The binder covers a surface of an EF-hand domain-containing protein where hydrophobic side chains, many of them methionines, lie among charged ones. It is a 93-residue helical minibinder.

Target: MESQLSKEQVDSYKEAFSLFDKDGDGTITTKELGVVMRSLGQNPTEAELQDMVNEVDRDGNGTIDFEEFLDMMSRNSIDENAEEEMRQAFLVFDKDGSGSISKSELKQVMRSLGEYLTDQEVEEMIREADGDGDGEIDFQEFQRMMLGK

Starting binder: SFLARMLWYAAFFEISKGLPNALMFATHNLVWFLIDLRKALERGEPEETPEQLRELFRRLRRFIRRIKEVFPEEFDDFEYRFFMGEVDEIEPN

The two are predicted to dock like this:
């Protein structure tokens, strides 16, 4: 079984699959497929979802096992629109267009979102994203956080 | 830390409203965050103190509620019930 997914990605998909595998029987319902795919960063249309269900559910039993799920995920990729949207999200933080997010900008944005952070909490957010400790977060570090890495 | 990750993922979710592809990534990150947090709690391995975890869950409940309102189909009732109804079980031995 050759796929475009790394072993780390396969393990991640297995964990997501098990979240929705309520019975623990190694399958999820076709009703749950759209929810699982969207939780993993995919955005199928209803027509696309129905086509995938029809092709994958060969037995017509209304369930999808992990191998079938993994095959569907290996066909999907992060599109260029997602990267552009991440840049738009970054610009909410990088108000002066400097290419990096300062501590004060982060605190300001979080406040506008209803999160009133202490200075220590802001510093922890910076440390989580900024491995070299320069106190600012560039777009690559921001994108990594947004992708969950 | 789990708190810092939760704060980032909450911010991503709020900022990504109106950006459908970015919002899907924010939802994905939350699902994986919850899985990671639940597993760490089951193993007794969080680096955070019990007080830090209590603060995290206090904020997390608000965030989970908002996600459920926006994406009722995306969020399984199991993880919702786990974090909304059972958070008090995180006391260390």
């Amino acid at each position: 079984m050759e796929s475009q997914l790394s072993k780390e990605q396969v393990d991640s998909y297995k964990e997501a699959f098990s979240l929705f595998d309520k019975d623990g029987d190694g399958t999820i319902t076709t009703k749950e497929l759209g929810v699982v795919m969207r939780s993993l960063g995919q955005n199928p249309t209803e027509a696309e979802l129905q086509d995938m269900v029809n092709e994958v559910d060969r037995d017509g039993n209304g369930t999808i096992d992990f191998e079938e799920f993994l095959d569907m995920m290996s066909r999907n990729s992060i599109d260029e629109n997602a990267e552009e949207e991440m840049r738009q999200a970054f610009l909410v933080f990088d108000k002066d267009g400097s290419g990096s997010i300062s501590k004060s900008e982060l605190k300001q944005v979080m406040r506008s979102l209803g999160e009133y952070l202490t200075d220590q909490e802001v510093e922890e957010m910076i440390r989580e994203a900024d491995g070299d400790g320069d106190g600012e977060i560039d777009f690559q570090e921001f994108q990594r956080m947004m992708l969950g890495k | 830390s789990f708190l810092a990750r939760m704060l980032w993922y909450a911010a991503f979710f709020e900022i990504s409203k109106g950006l459908p592809n970015a919002l899907m990534f924010a939802t994905h990150n939350l699902v994986w965050f919850l899985i990671d947090l639940r597993k760490a709690l089951e193993r007794g391995e969080p680096e955070e103190t019990p007080e830090q975890l209590r603060e995290l869950f206090r904020r997390l409940r608000r965030f989970i509620r908002r996600i459920k309102e926006v994406f009722p189909e995306e969020f399984d009732d199991f993880e919702y019930r786990f974090f909304m109804g059972e958070v008090d079980e995180i006391e260390p031995n």

Every structure and effect here comes from comparing computed models, and nothing is measured. Edits always refer to the binder, and each variant is compared with the parent, the best design so far.

## K39R

K39, on the binder's second helix, has no steady target contact. How does K39R affect recognition?

Result: Predicted recognition is essentially the same, so the parent stays. Arginine forms a salt bridge with target E15, which apparently adds little.

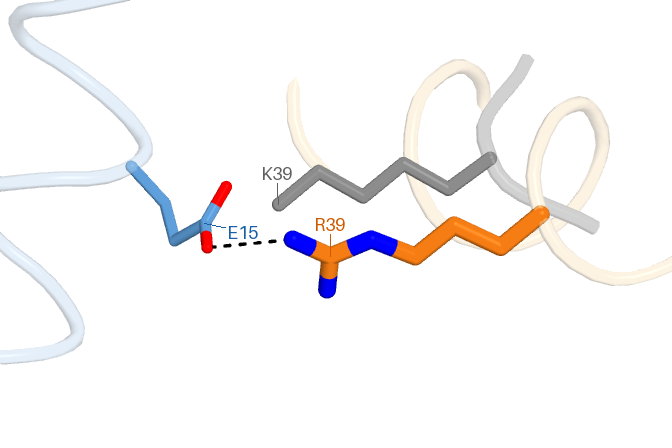
K39R beside target E15, with the old side chain gray, the new one orange and target residues blue. In every panel, a dashed line is a polar contact in that particular model; some don't hold up in repeat predictions, and the text doesn't count them.

## W32Q and E55K

Binder W32 rests against target E15, and E55, on the third helix, sits near the like-charged target E121. Do W32Q and E55K leave binding intact?

Result: Yes, modelled binding hardly moves, and neither edit is kept. Q32 has no steady contact and K55 only grazes E121. Relieved repulsion may offset lost packing.

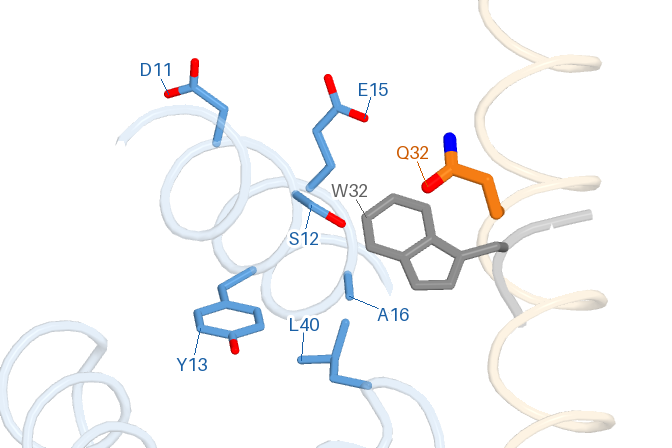
W32Q near target S12, E15 and A16.

## T27I

Binder T27, on the second helix, just brushes target S39. Does the T27I variant outperform the parent?

Result: Yes, it is predicted to bind better and becomes the parent. The pose shifts, I27 packs against target V35, R38 and S39, and binder W8 and Y9 reach target M146. Replacing a hydroxyl with more hydrocarbon probably suits this patch.

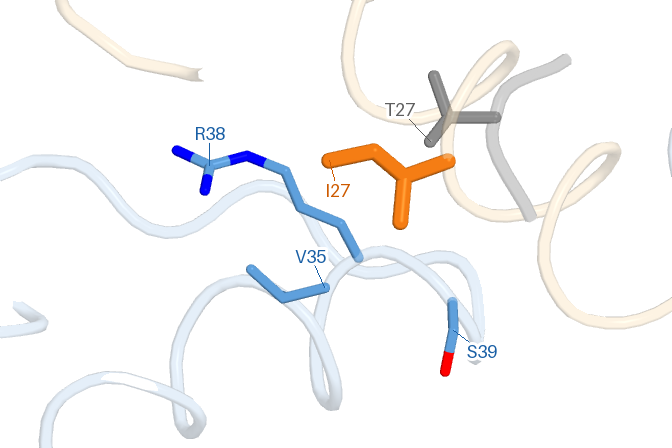
T27I with target V35, R38 and S39.

## I15R and E86D

Binder I15, on the first helix, nestles among target A89, V92, F93 and L113. E86, on the fourth, pairs with target K22. Are I15R and E86D a good idea?

Result: No, predicted binding drops sharply, and the parent stays. The model cannot place this variant reliably. Burying a charge among hydrophobic residues is the likelier cause, though the shortened acid may contribute.

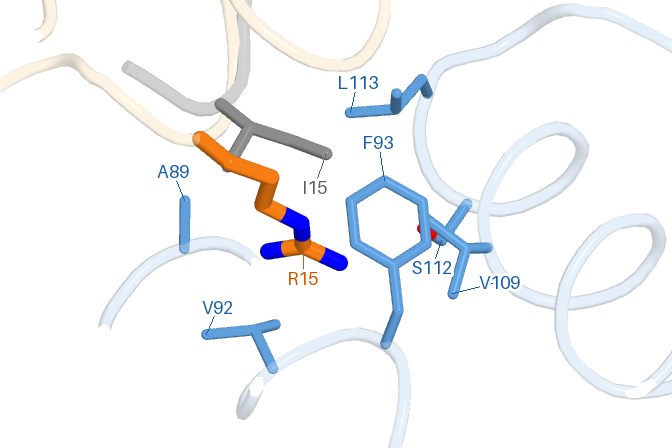
I15R with target A89, V92, F93 and L113.

## L7R and P20I

Binder L7, on the first helix, touches target L117 and M125, while loop residue P20 lies against target E85. What do L7R and P20I do to recognition?

Result: Predicted recognition improves, and both edits enter the parent. R7 keeps leucine's contacts and adds a salt bridge to target E121. I20 hydrogen-bonds to E85 through its backbone, which, unlike proline's, has an NH to donate. Either edit could explain the gain.

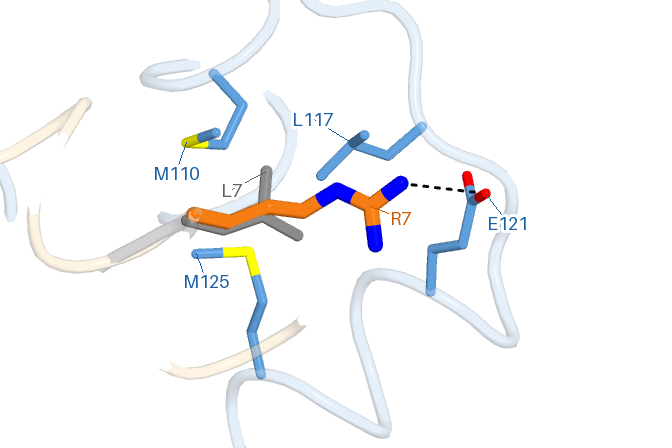
L7R with target L117, E121 and M125.

## L19N and M24Q

Binder loop residue L19 touches target E85, and M24, on the second helix, packs against target R38, G41 and N43. Does binding hold up under L19N and M24Q?

Result: No, modelled binding weakens, so both are dropped. N19 hydrogen-bonds to E85, but Q24 only skims methionine's partners, and binder N21 loses hydrogen bonds. The lost packing may outweigh the new bond.

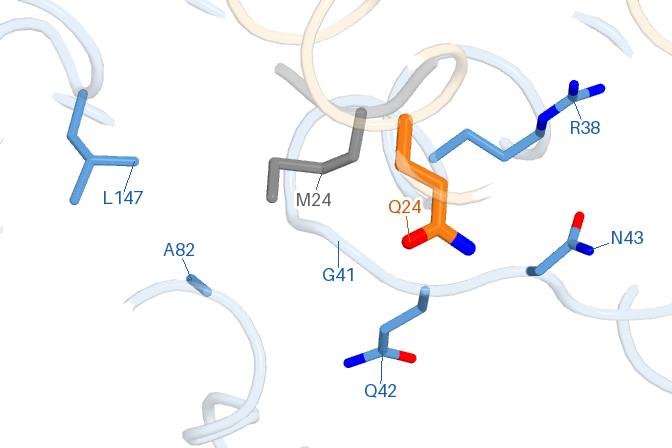
M24Q near target R38, G41, Q42 and N43.

## F12Y

Binder F12, on the first helix, sits among target M86, A89, F142 and M146. Does F12Y beat the parent?

Result: No, predicted performance is on par, and the parent stays. Tyrosine keeps the same neighbours, suggesting that the ring does the work and the hydroxyl is merely tolerated.

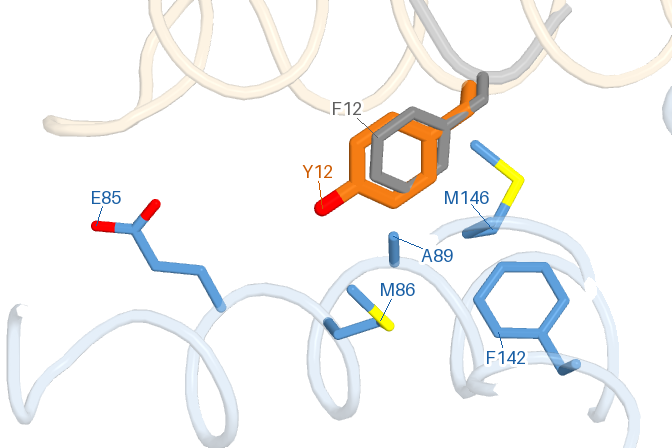
F12Y with target M86, A89, F142 and M146.

## E14Y and F25L

Binder E14, on the first helix, scarcely reaches target L113. F25, on the second, packs against target A82, E85, M86 and L147. Are E14Y and F25L good or bad for binding?

Result: Bad, as predicted affinity falls steeply, and neither is kept. Y14 settles against L113, but L25 makes only glancing contact. Leucine may be too small for this site, though E14Y could share the blame.

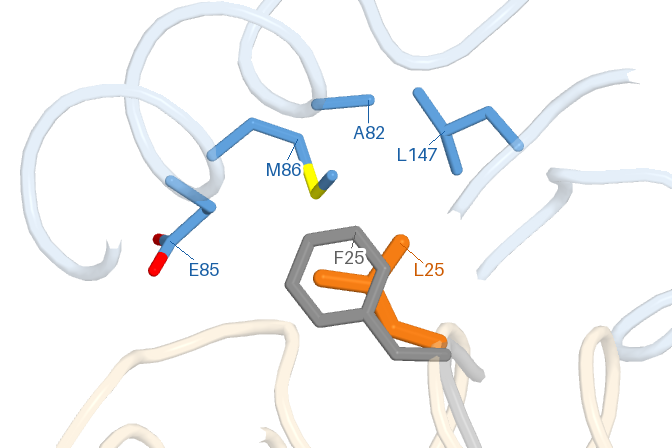
F25L with target A82, E85, M86 and L147.

## E14H and I35H

Binder E14 lies at the edge of target L113, and I35, on the second helix, touches target E15. How does recognition respond to E14H and I35H?

Result: It suffers badly in the model, and the parent stays. H14 meets L113 and H35 meets target L19, while binder K39 loses the salt bridge to E15 it has in the parent. A polar ring at 35 may fit poorly, but the edits cannot be separated.

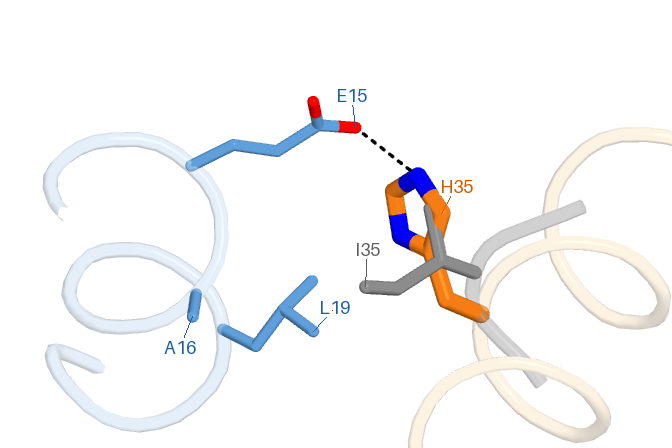
I35H near target E15, A16 and L19.

## I35V

Binder I35 packs against target E15. Does I35V, one carbon smaller, preserve binding?

Result: No, predicted binding is weaker, and isoleucine stays. Valine touches both E15 and target L19, while binder L23 loses contact with target R38. The local contacts do not explain the decline.

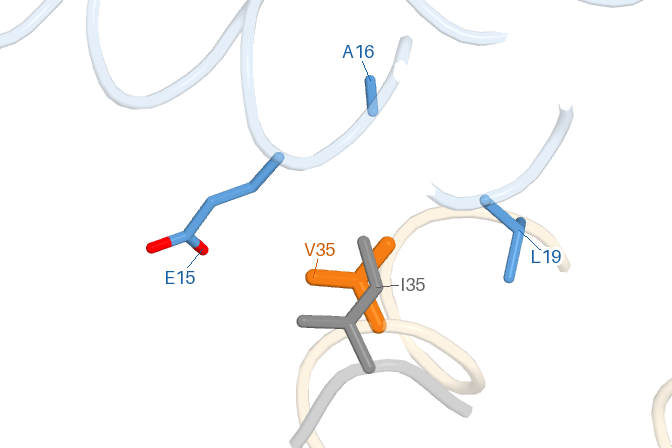
I35V near target E15, A16 and L19.

## L19Y

Binder L19 leans on target E85. Is the L19Y variant stronger than the parent?

Result: No, the two are predicted to be level, and leucine stays. Tyrosine keeps the contact and hydrogen-bonds to the backbone of target A89. Losses elsewhere, including binder E79's salt bridge to target R38, may cancel that gain.

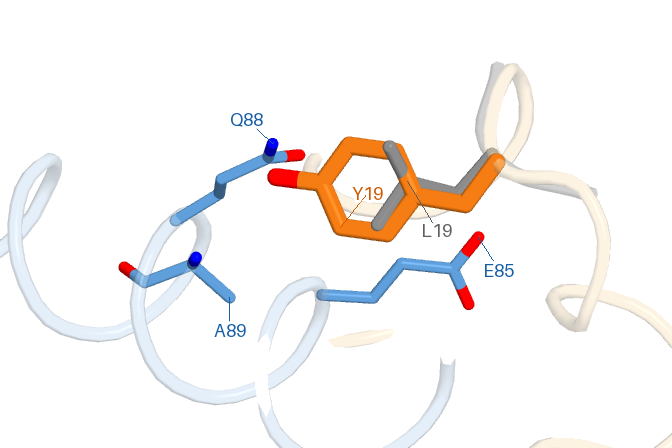
L19Y with target E85, Q88 and A89.

## S1H and W32L

Binder S1 touches target E124 and bonds to E128 through its backbone. W32 now packs against target S12, E15 and K149 and hydrogen-bonds to the backbone of S39. Are S1H and W32L worth making?

Result: No, expected affinity drops, and both are discarded. H1 only grazes E128, and L32 only grazes target L147 and G148. Either loss could matter, though W32 was replaced without evident cost in an earlier pose, when it touched less.

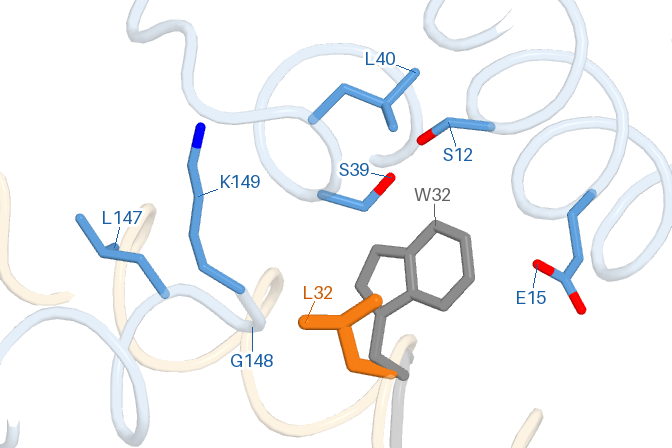
W32L near target S12, E15, S39 and K149.

## R5S and E14R

On the binder's first helix, R5 lies against target E128 and E14 hardly meets target L113. What is the effect of R5S and E14R on recognition?

Result: Predicted recognition worsens, so the parent stays. S5 hydrogen-bonds to E128, and R14 packs on L113 and bonds to its backbone. Losing a positive charge beside E128 may hurt, but so may replacing E14.

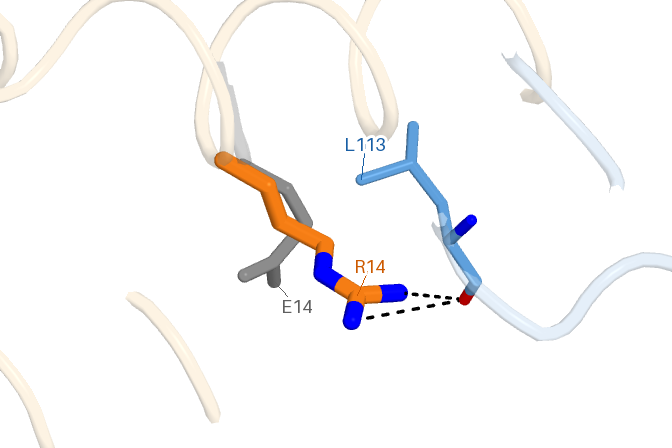
E14R beside target L113.

## K39R and F78I

Binder K39 now pairs with target E15, and F78, on the fourth helix, packs against target K31 and E32. Is binding preserved with K39R and F78I?

Result: Yes, it is computed to be about unchanged, and neither edit is adopted. R39 keeps the salt bridge, while I78 has no steady contact, suggesting that the ring contributes little.

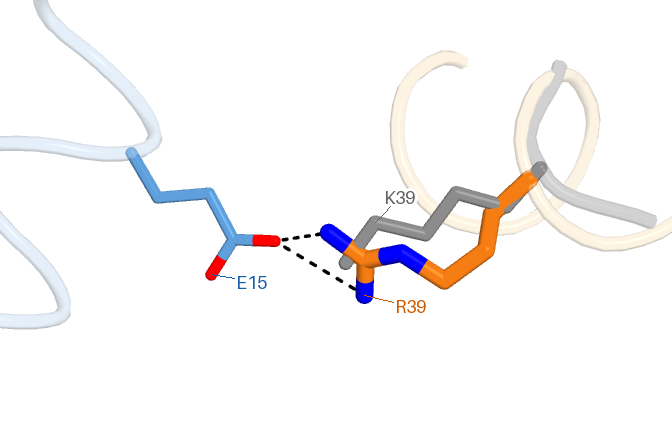
K39R beside target E15.

## R7Y and W8Y

Binder R7 pairs with target E121. W8 fills a pocket that includes target F93, L106, M125, I137, F142 and M145. Do R7Y and W8Y improve on the parent?

Result: No, the variant is predicted to bind far worse and is dropped. Y7 trades the salt bridge for a hydrogen bond, and Y8 no longer reaches F93 or F142. An underfilled pocket and a lost charge pair are both plausible causes.

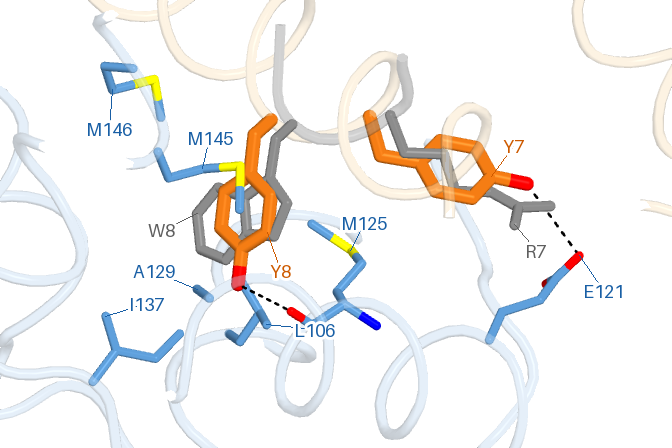
R7Y and W8Y with target L106, E121, M125, I137 and M145.

## What the target wants

The best design carries T27I, L7R and P20I. It is predicted to bind far better than the start, with a confidently modelled interface.

Final binder: SFLARMRWYAAFFEISKGLINALMFAIHNLVWFLIDLRKALERGEPEETPEQLRELFRRLRRFIRRIKEVFPEEFDDFEYRFFMGEVDEIEPN

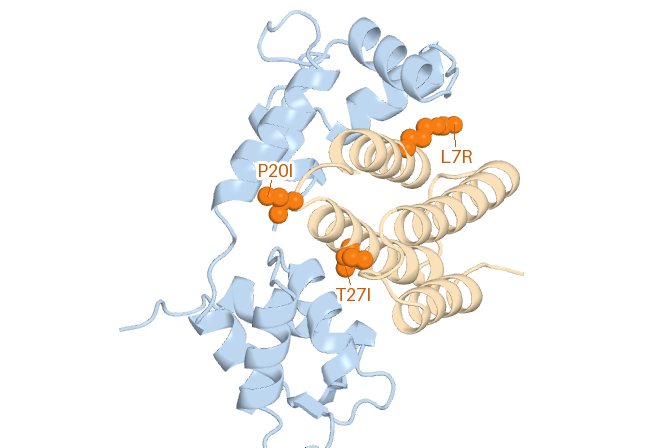
The final complex, with the target pale blue, the binder pale orange and the changed side chains as orange spheres.

The predictions favor hydrophobic anchors on the binder's first helix: tryptophan at 8, phenylalanine or tyrosine at 12, and isoleucine at 15. On the second helix they favor isoleucine at 27, the only isolated gain, and at 35, where even valine costs something. M24 and F25 also look worth keeping, although they were changed only in paired edits.

Around these anchors, the models favor arginine at binder 7, facing target E121, together with a backbone donor at 20 for target E85. Binder positions 19, 39 and 78 appear more forgiving.

The changes to avoid seem to be a charge at binder 15 and smaller rings or chains at 8 and 25. Every variant replacing binder E14 also fares worse, though always with a second edit, so extra contact with target L113 is no assurance of better predicted binding.